# Residue replacements in a minibinder against GatY

The target is the D-tagatose-1,6-bisphosphate aldolase subunit GatY.

Target sequence: MPKSNMIDKLREMRKTHSSLLATNFYNYETLRGIMQAASHLGQPVILQLTKSSIDYMGLSVAVNLAKSSLEEYQVEGWLHLDHSGSYDLVHECLDAGFDSVMIDASEKSLGENIEITQRVVELAARYNANVEAELGYIAKLGQSKEKTGFTDPAEAKYFVEQTGINALAVAIGSAHGFYTQEPKLDMERLKEIQAATHIPLVLHGGSGIPGDSLKEAIKNGICKINLATEIKNIFMQTLKNSMVHNQDIDLRNVFPSAIEAVSLLVEKKLEIVKS

Starting binder sequence: DDDDDEEDAAEAKEFAKNGRVSPRELRAFKLIKRLIKNGVDNEEFFVSLAQQLFDPSNFDVEAFRRWLRRNQ

In silico complex, binder last:
Amino acid sequence: MPKSNMIDKLREMRKTHSSLLATNFYNYETLRGIMQAASHLGQPVILQLTKSSIDYMGLSVAVNLAKSSLEEYQVEGWLHLDHSGSYDLVHECLDAGFDSVMIDASEKSLGENIEITQRVVELAARYNANVEAELGYIAKLGQSKEKTGFTDPAEAKYFVEQTGINALAVAIGSAHGFYTQEPKLDMERLKEIQAATHIPLVLHGGSGIPGDSLKEAIKNGICKINLATEIKNIFMQTLKNSMVHNQDIDLRNVFPSAIEAVSLLVEKKLEIVKS
Amino acid sequence: DDDDDEEDAAEAKEFAKNGRVSPRELRAFKLIKRLIKNGVDNEEFFVSLAQQLFDPSNFDVEAFRRWLRRNQ
Repeated sequence: MPKSNMIDKLREMRKTHSSLLATNFYNYETLRGIMQAASHLGQPVILQLTKSSIDYMGLSVAVNLAKSSLEEYQVEGWLHLDHSGSYDLVHECLDAGFDSVMIDASEKSLGENIEITQRVVELAARYNANVEAELGYIAKLGQSKEKTGFTDPAEAKYFVEQTGINALAVAIGSAHGFYTQEPKLDMERLKEIQAATHIPLVLHGGSGIPGDSLKEAIKNGICKINLATEIKNIFMQTLKNSMVHNQDIDLRNVFPSAIEAVSLLVEKKLEIVKS
Repeated sequence: DDDDDEEDAAEAKEFAKNGRVSPRELRAFKLIKRLIKNGVDNEEFFVSLAQQLFDPSNFDVEAFRRWLRRNQ
């Protein structure tokens, strides 16, 4: 499937106040659910892998699964490395054909974050690959919070100017994992960051955020919304419950309901971002 | 299966506050019915699944629980 360059696509999304959905996948089954939803709606999708997913599947296998699935389903899509702190992993993934990489040094000092991010931007330019970085603290639910602070607009402007990144993940009140209460996104801060940086912004921790809040974030500069926790959860909850009274050992009979649950969830999210 | 769609849509309207069920929500309802037919009997799982797949502004959780209890 021919596709536009991800850098250009995200810039287009910013200009049109639109967003792409970015979904992690963990095996062929979760990937198939994502692809069914994207194909059904005719919507583009970013497919994401973390280091742990790459280690689990094997880099070559994961890349070929993603590329083959986009071709089979005739879906425009991109392969993105999610949350890497390693220049070497970024390099390896770019060589493997990733369209986009995230260098996540947000827990380091600003100077250290800028330094590694600059190196990644320089590297990625040789591949015409998109570079995402993160500034501010995006909490992981269920872990202690040793760092606080939403993304500061002036610091974001400085960071973007010093690094030349293509997209910025911002901390405005979302968190990774499951929310126990509805998160409250700082939309005024989001507006300020958009005005200060003029690049596509990324929302991490999109699982469990209400659709109206996601739509408002998109209007205010979010061009990429990450979905991971809800994918794992709906797949595993459906699969576990399907097996309680079922002795069938044939995965082809057991897994389809979990695949379908993933597909319906992703379709719901795509409906939100496409509008 | 088209006749089943009409019947399923009418049935799903019991827990749709505005009386409408989207095509995606109809497919979500059909998945739930298939899971029940296949022996899944966990009420809280079904409530969680429906809350994830249905439009939360239109979904009547208590009506859905009543429907589940009649159909399990």

All structures here are computed, and every verdict on binding is a prediction drawn from a modelled interface rather than a measurement.

## R24E, S48D, L53Q and F54Y

Replacing these binder residues makes predicted affinity fall sharply, and the mutant cannot be placed reliably on the target. In the starting design, R24 on helix 2 forms a salt bridge with target E271, while L53 on helix 3 packs against target I234, L264 and L265. Reversing that charge and putting an amide on a hydrophobic patch are both plausible causes. The starting design remains the incumbent, the best so far.

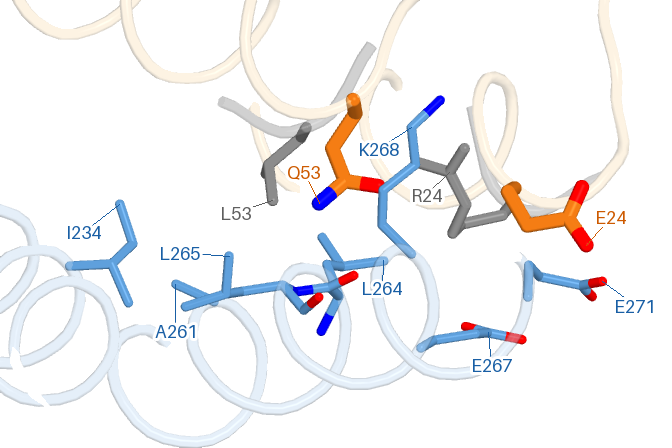
Binder L53Q and R24E near target I234, L264, L265 and E271, with old side chains gray, new ones orange and target residues blue. Only one of the repeated predictions is pictured each time, with dashes for its possible hydrogen bonds; some don't hold up in repeat predictions, and the text doesn't count them.

## R34Q, L35E, N42G and L53E

This mutant is expected to be a far weaker binder, again without a dependable binding mode. R34Q removes the charge that pairs with target E260, and N42G removes a loop side chain that hydrogen-bonds to target N241. L53E would bring a carboxylate among hydrophobic side chains, where shedding its water is costly.

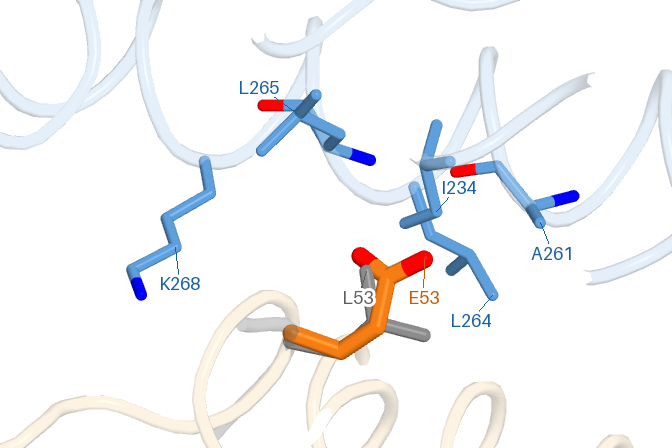
Binder L53E with target I234, L264 and L265.

## R27Q, A28E, L49I and F54R

The modelled interface deteriorates greatly. Binder R27 on helix 2 hydrogen-bonds to target H40, packs against it and L264, and pairs with E267; the shorter, neutral glutamine only grazes target E260 and L264. L49I loosens the packing on target I234. Binder position 54 keeps its hydrogen bond to target K268, which involves the backbone and so can survive a change of side chain.

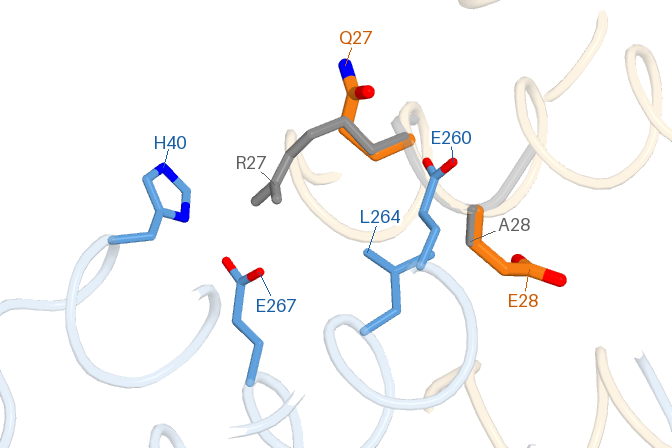
Binder R27Q and A28E with target H40, E260, L264 and E267.

## R24K, R34K, Q52T and P56Q

Together these replacements are predicted to be severely damaging. Both lysines keep the positive charge, yet binder K24 loses the salt bridge to target E271 and K34 the one to target E260. Arginine's longer reach and broad guanidinium group may matter as well as its charge. Q52T also gives up packing on target I234, and binder R27 loses hold of target H40.

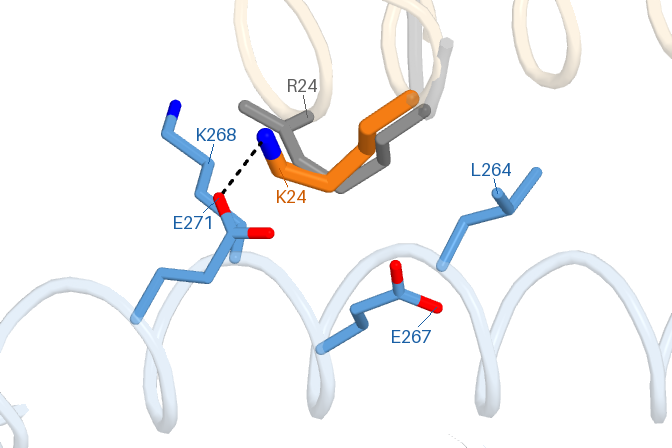
Binder R24K with target E267, K268 and E271.

## D3A, K37A, P56E and N71A

Predicted affinity rises, and this mutant becomes the incumbent. In the loop after helix 3, binder P56 only brushes target K268, whereas glutamate forms a salt bridge with it and a hydrogen bond to the backbone of target G211. The alanines, like the residues they replace, make no lasting contact. P56E offers the most visible explanation, but it is not tested alone.

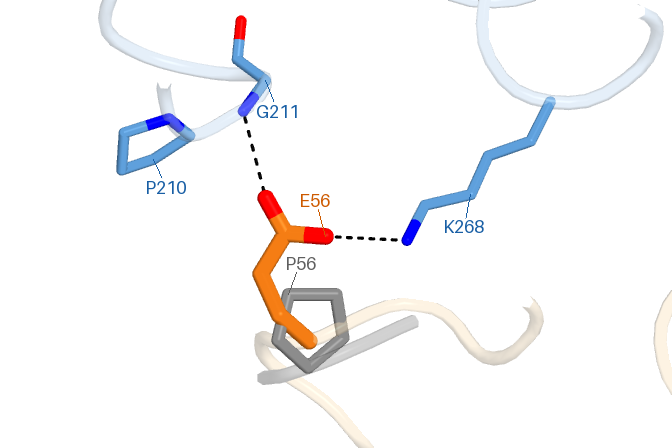
Binder P56E with target P210, G211 and K268.

## R27M, L49M, L53I and E56L

This mutant is predicted to bind more weakly than the new incumbent. Methionine at binder position 27 loses the bonds to target H40 and E267, and leucine at 56 loses those to target G211 and K268. Binder M49 packs on target T238 instead of I234, and I53 no longer packs on target L265. The added hydrophobicity apparently does not repay the lost polar bonds and altered fit.

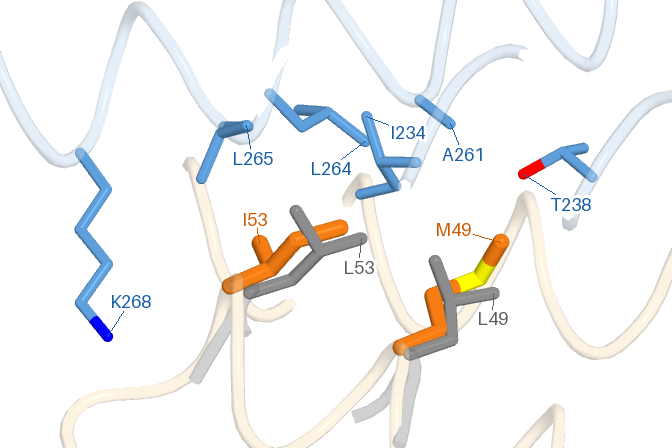
Binder L53I and L49M with target I234, T238, L264 and L265.

## V40I, N42F, L49W and E56R

Predicted affinity drops steeply, and no trustworthy complex emerges. Tryptophan may be too bulky where binder L49 meets target I234. Phenylalanine cannot reproduce the hydrogen bond from binder N42 to target N241, and E56R would put a positive charge near target K268.

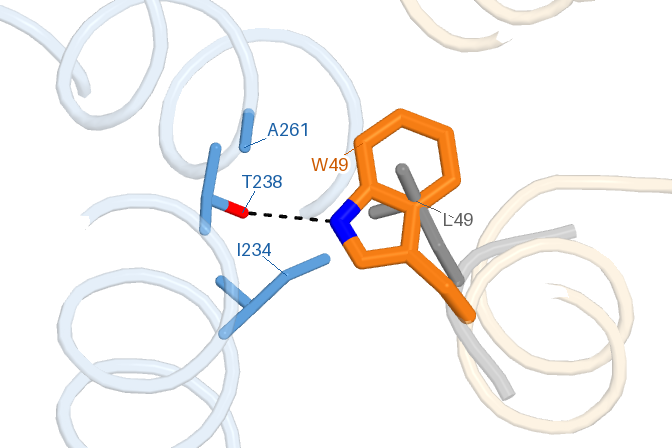
Binder L49W with target I234, T238 and A261.

## A28G, V40H, F45I and L53V

A much weaker binder is expected from these replacements. F45 on helix 3 lies against target Q237, T238 and N241, but isoleucine makes only glancing contact with Q237. Binder V53 keeps target L264 while losing I234 and L265. Smaller side chains seem to underfill both sites, despite new packing by binder H40, L35 and F46. The hydrogen bonds to target H40 and N241 also disappear.

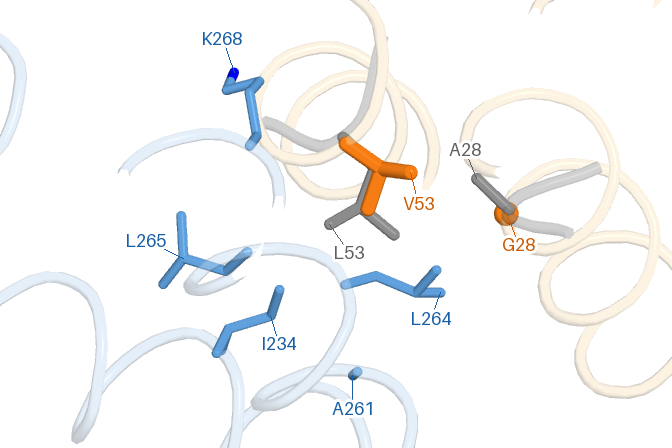
Binder L53V and A28G with target I234, L264 and L265.

## R24D, L35Y, G39H and F45N

The combination is predicted to be highly damaging and leaves the binder's placement uncertain. Aspartate at binder position 24 would face the like charges of target E267 and E271, and F45N removes a broad aromatic packing surface. L35Y and G39H add bulk where the incumbent only skims the target.

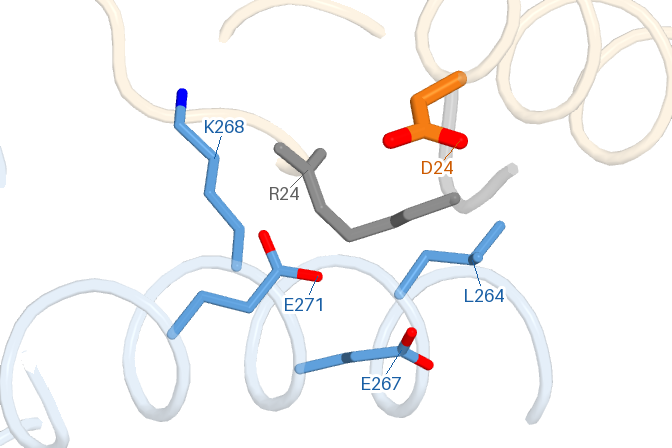
Binder R24D, laid onto the earlier design's pose, with target E267, K268 and E271.

## R27E, A28V, R34Q and L53R

This mutant is predicted to bind far more weakly, with no convincing docked structure. R27E turns attraction to target E267 into likely repulsion, while R34Q forfeits the charge pairing with target E260. Like glutamine and glutamate earlier, arginine at binder position 53 seems poorly suited to the hydrophobic patch.

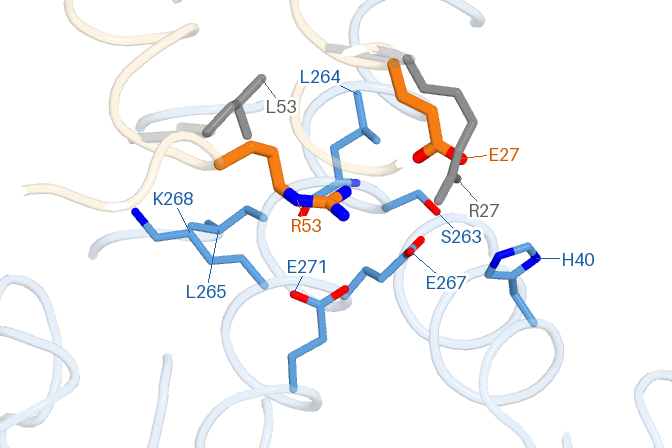
Binder L53R and R27E, laid onto the earlier design's pose, with target H40, L264, L265 and E267.

## D1S, D2A, F59L and Q72L

These replacements are predicted to be advantageous, and the mutant takes over as incumbent. None of the positions holds a steady contact with the target before or after, so the contacts do not explain the gain. In this model, binder E56 only grazes target P210 and G211, which makes its earlier salt bridge look less secure.

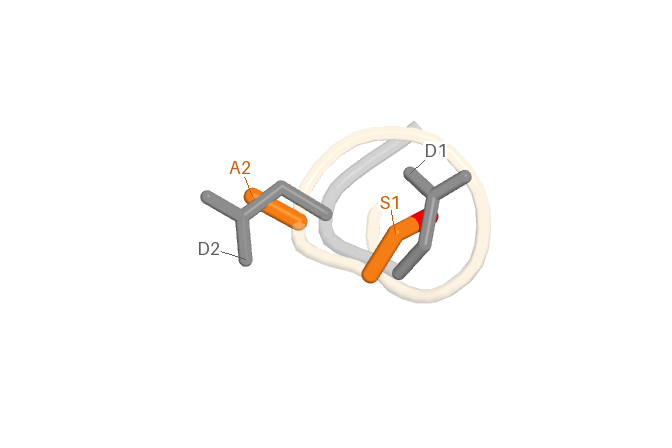
Binder D1S and D2A, with no target residue close enough to be drawn.

## L35N, F45H, F54Y and E56G

The modelled interface deteriorates markedly. Binder N35 gains a hydrogen bond to target S257, and H45 makes hydrogen bonds to target Q237 and N241. However, H45 loses the packing on target T238, and G56 loses touch with the target. New hydrogen bonds need not be a net gain, since polar groups give up water to form them.

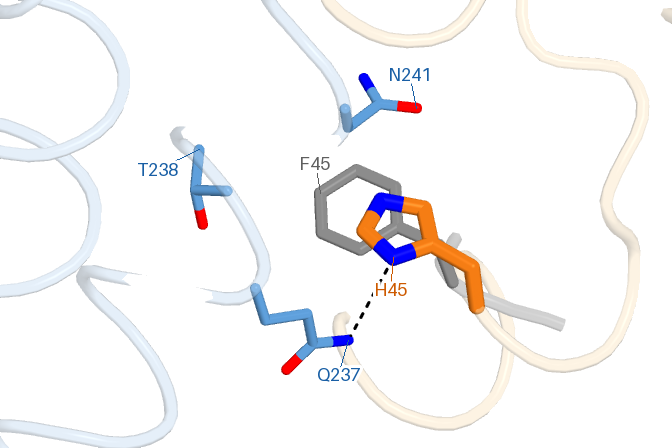
Binder F45H with target Q237, T238 and N241.

## R24Y, R34A, D41S and F45S

Predicted affinity falls a long way. Binder Y24 hydrogen-bonds to the backbone of target L264 but loses the salt bridge to E271. R34A gives up the pairing with target E260, although binder R27 now takes up that partner, and D41S loses the hydrogen bond to target H245. Binder S45 hydrogen-bonds to target Q237 and N241 without the ring's packing, again suggesting that this site rewards surface coverage.

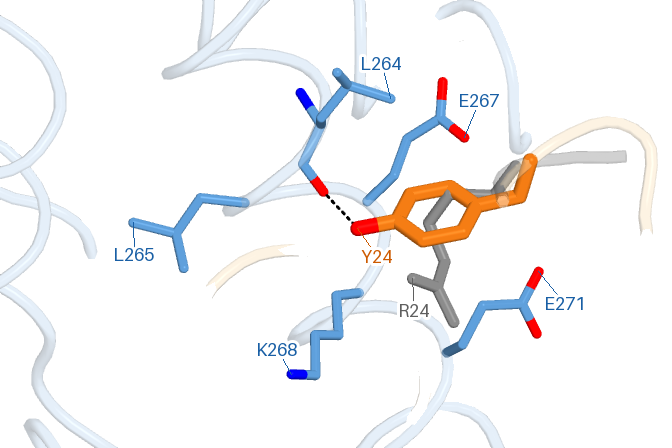
Binder R24Y with target L264, E267, K268 and E271.

## A28S, N42Q, F45W and L49I

This mutant is expected to be a weaker binder, though the loss is less than with the other replacements of F45. Binder W45 still covers target Q237, T238 and N241, and I49 still packs on target I234. Binder Q42 rests against target N241 and V244 but lacks asparagine's hydrogen bond, which may account for part of the decline.

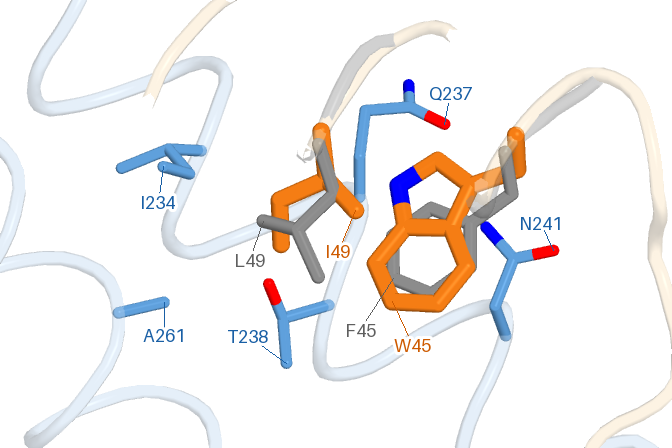
Binder F45W and L49I with target I234, Q237, T238 and N241.

## R24K, L35G, N42D and F54W

Much weaker binding is predicted. Lysine at binder position 24 again misses target E271, and D42, lacking the amide hydrogen donor, only brushes target N241. L35G removes a light contact and may destabilize helix 2, where binder L31 loses its packing on target L264. Binder W54 preserves the backbone hydrogen bond to target K268.

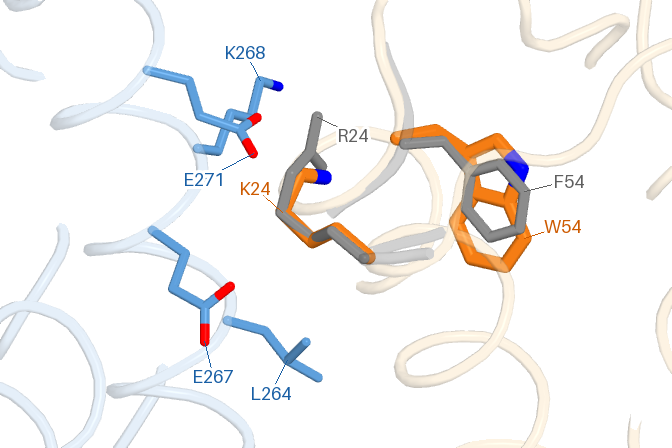
Binder R24K and F54W with target E267, K268 and E271.

## L35Q, G39V, Q51E and E56R

Predicted affinity falls heavily, and the mutant finds no reliable position on the target. These binder positions make only light contacts in the incumbent, so the cause is unclear. L35Q removes hydrophobic surface near target T238, S242 and S257, and valine may not accept the loop conformation that G39 allows.

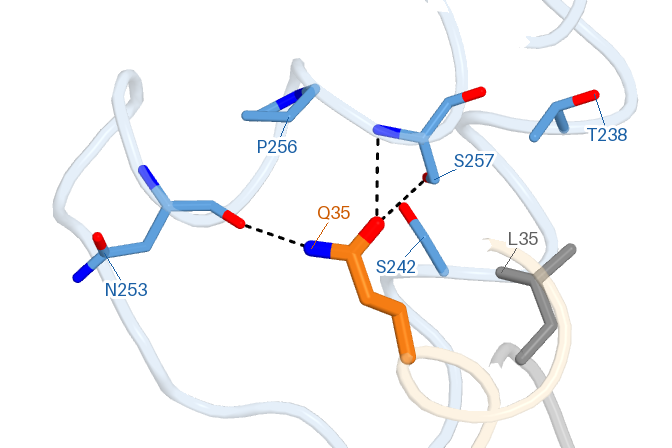
Binder L35Q with target T238, S242 and S257.

## R24K, L31Y, L35Y and L49K

These replacements are predicted to be very damaging, with no credible bound arrangement. Binder L31 on helix 2 fits against target S257, E260, A261 and L264, and tyrosines at both 31 and 35 may crowd that surface. L49K would put a charge against target I234.

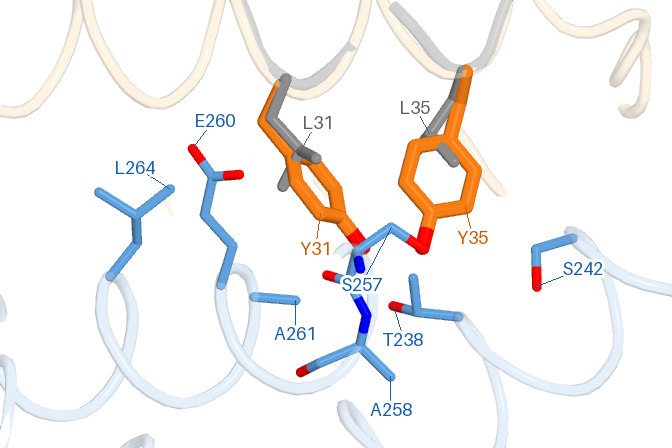
Binder L31Y and L35Y, laid onto the earlier design's pose, with target T238, S257, A261 and L264.

## The resulting design

The best design overall carries D3A, K37A, P56E and N71A together with D1S, D2A, F59L and Q72L. It is predicted to bind more tightly than the starting design, through a confidently modelled interface that retains the original main contacts.

Final binder sequence: SAADDEEDAAEAKEFAKNGRVSPRELRAFKLIKRLIANGVDNEEFFVSLAQQLFDESNLDVEAFRRWLRRAL

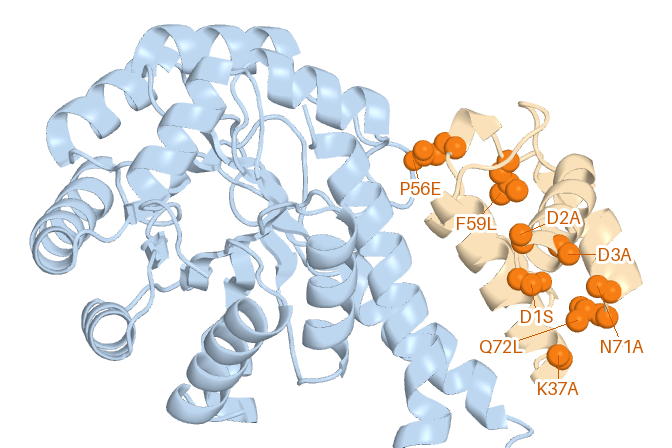
The whole final complex, with the target pale blue, the binder pale orange and side chains that differ from the start as orange spheres.

## What GatY wants from a binder

Because every mutant combines several replacements, preferences at single positions are inferences. The predictions favor a hydrophobic center, with binder leucines 31, 49 and 53 covering target I234, A261, L264 and L265, and phenylalanine 45 lying across target Q237, T238 and N241.

Around that center, they favor arginines at binder positions 24, 27 and 34, facing target E271, E267 and E260 respectively. In the binder's loops, they favor V40 and N42 against target N241, D41 against target H245, and a backbone at 52 and 54 that can hydrogen-bond to target K268. Glutamate at 56 belongs to the best design, though its bonds do not persist, and binder D55 sits near the like charge of target E271.

The predictions disfavor polar or charged side chains in the center, smaller ones at 45 and 53, extra bulk at 31 and 49, and exchanging the arginines, even for lysine. Both predicted gains come from mutants that leave the established side-chain contacts in place.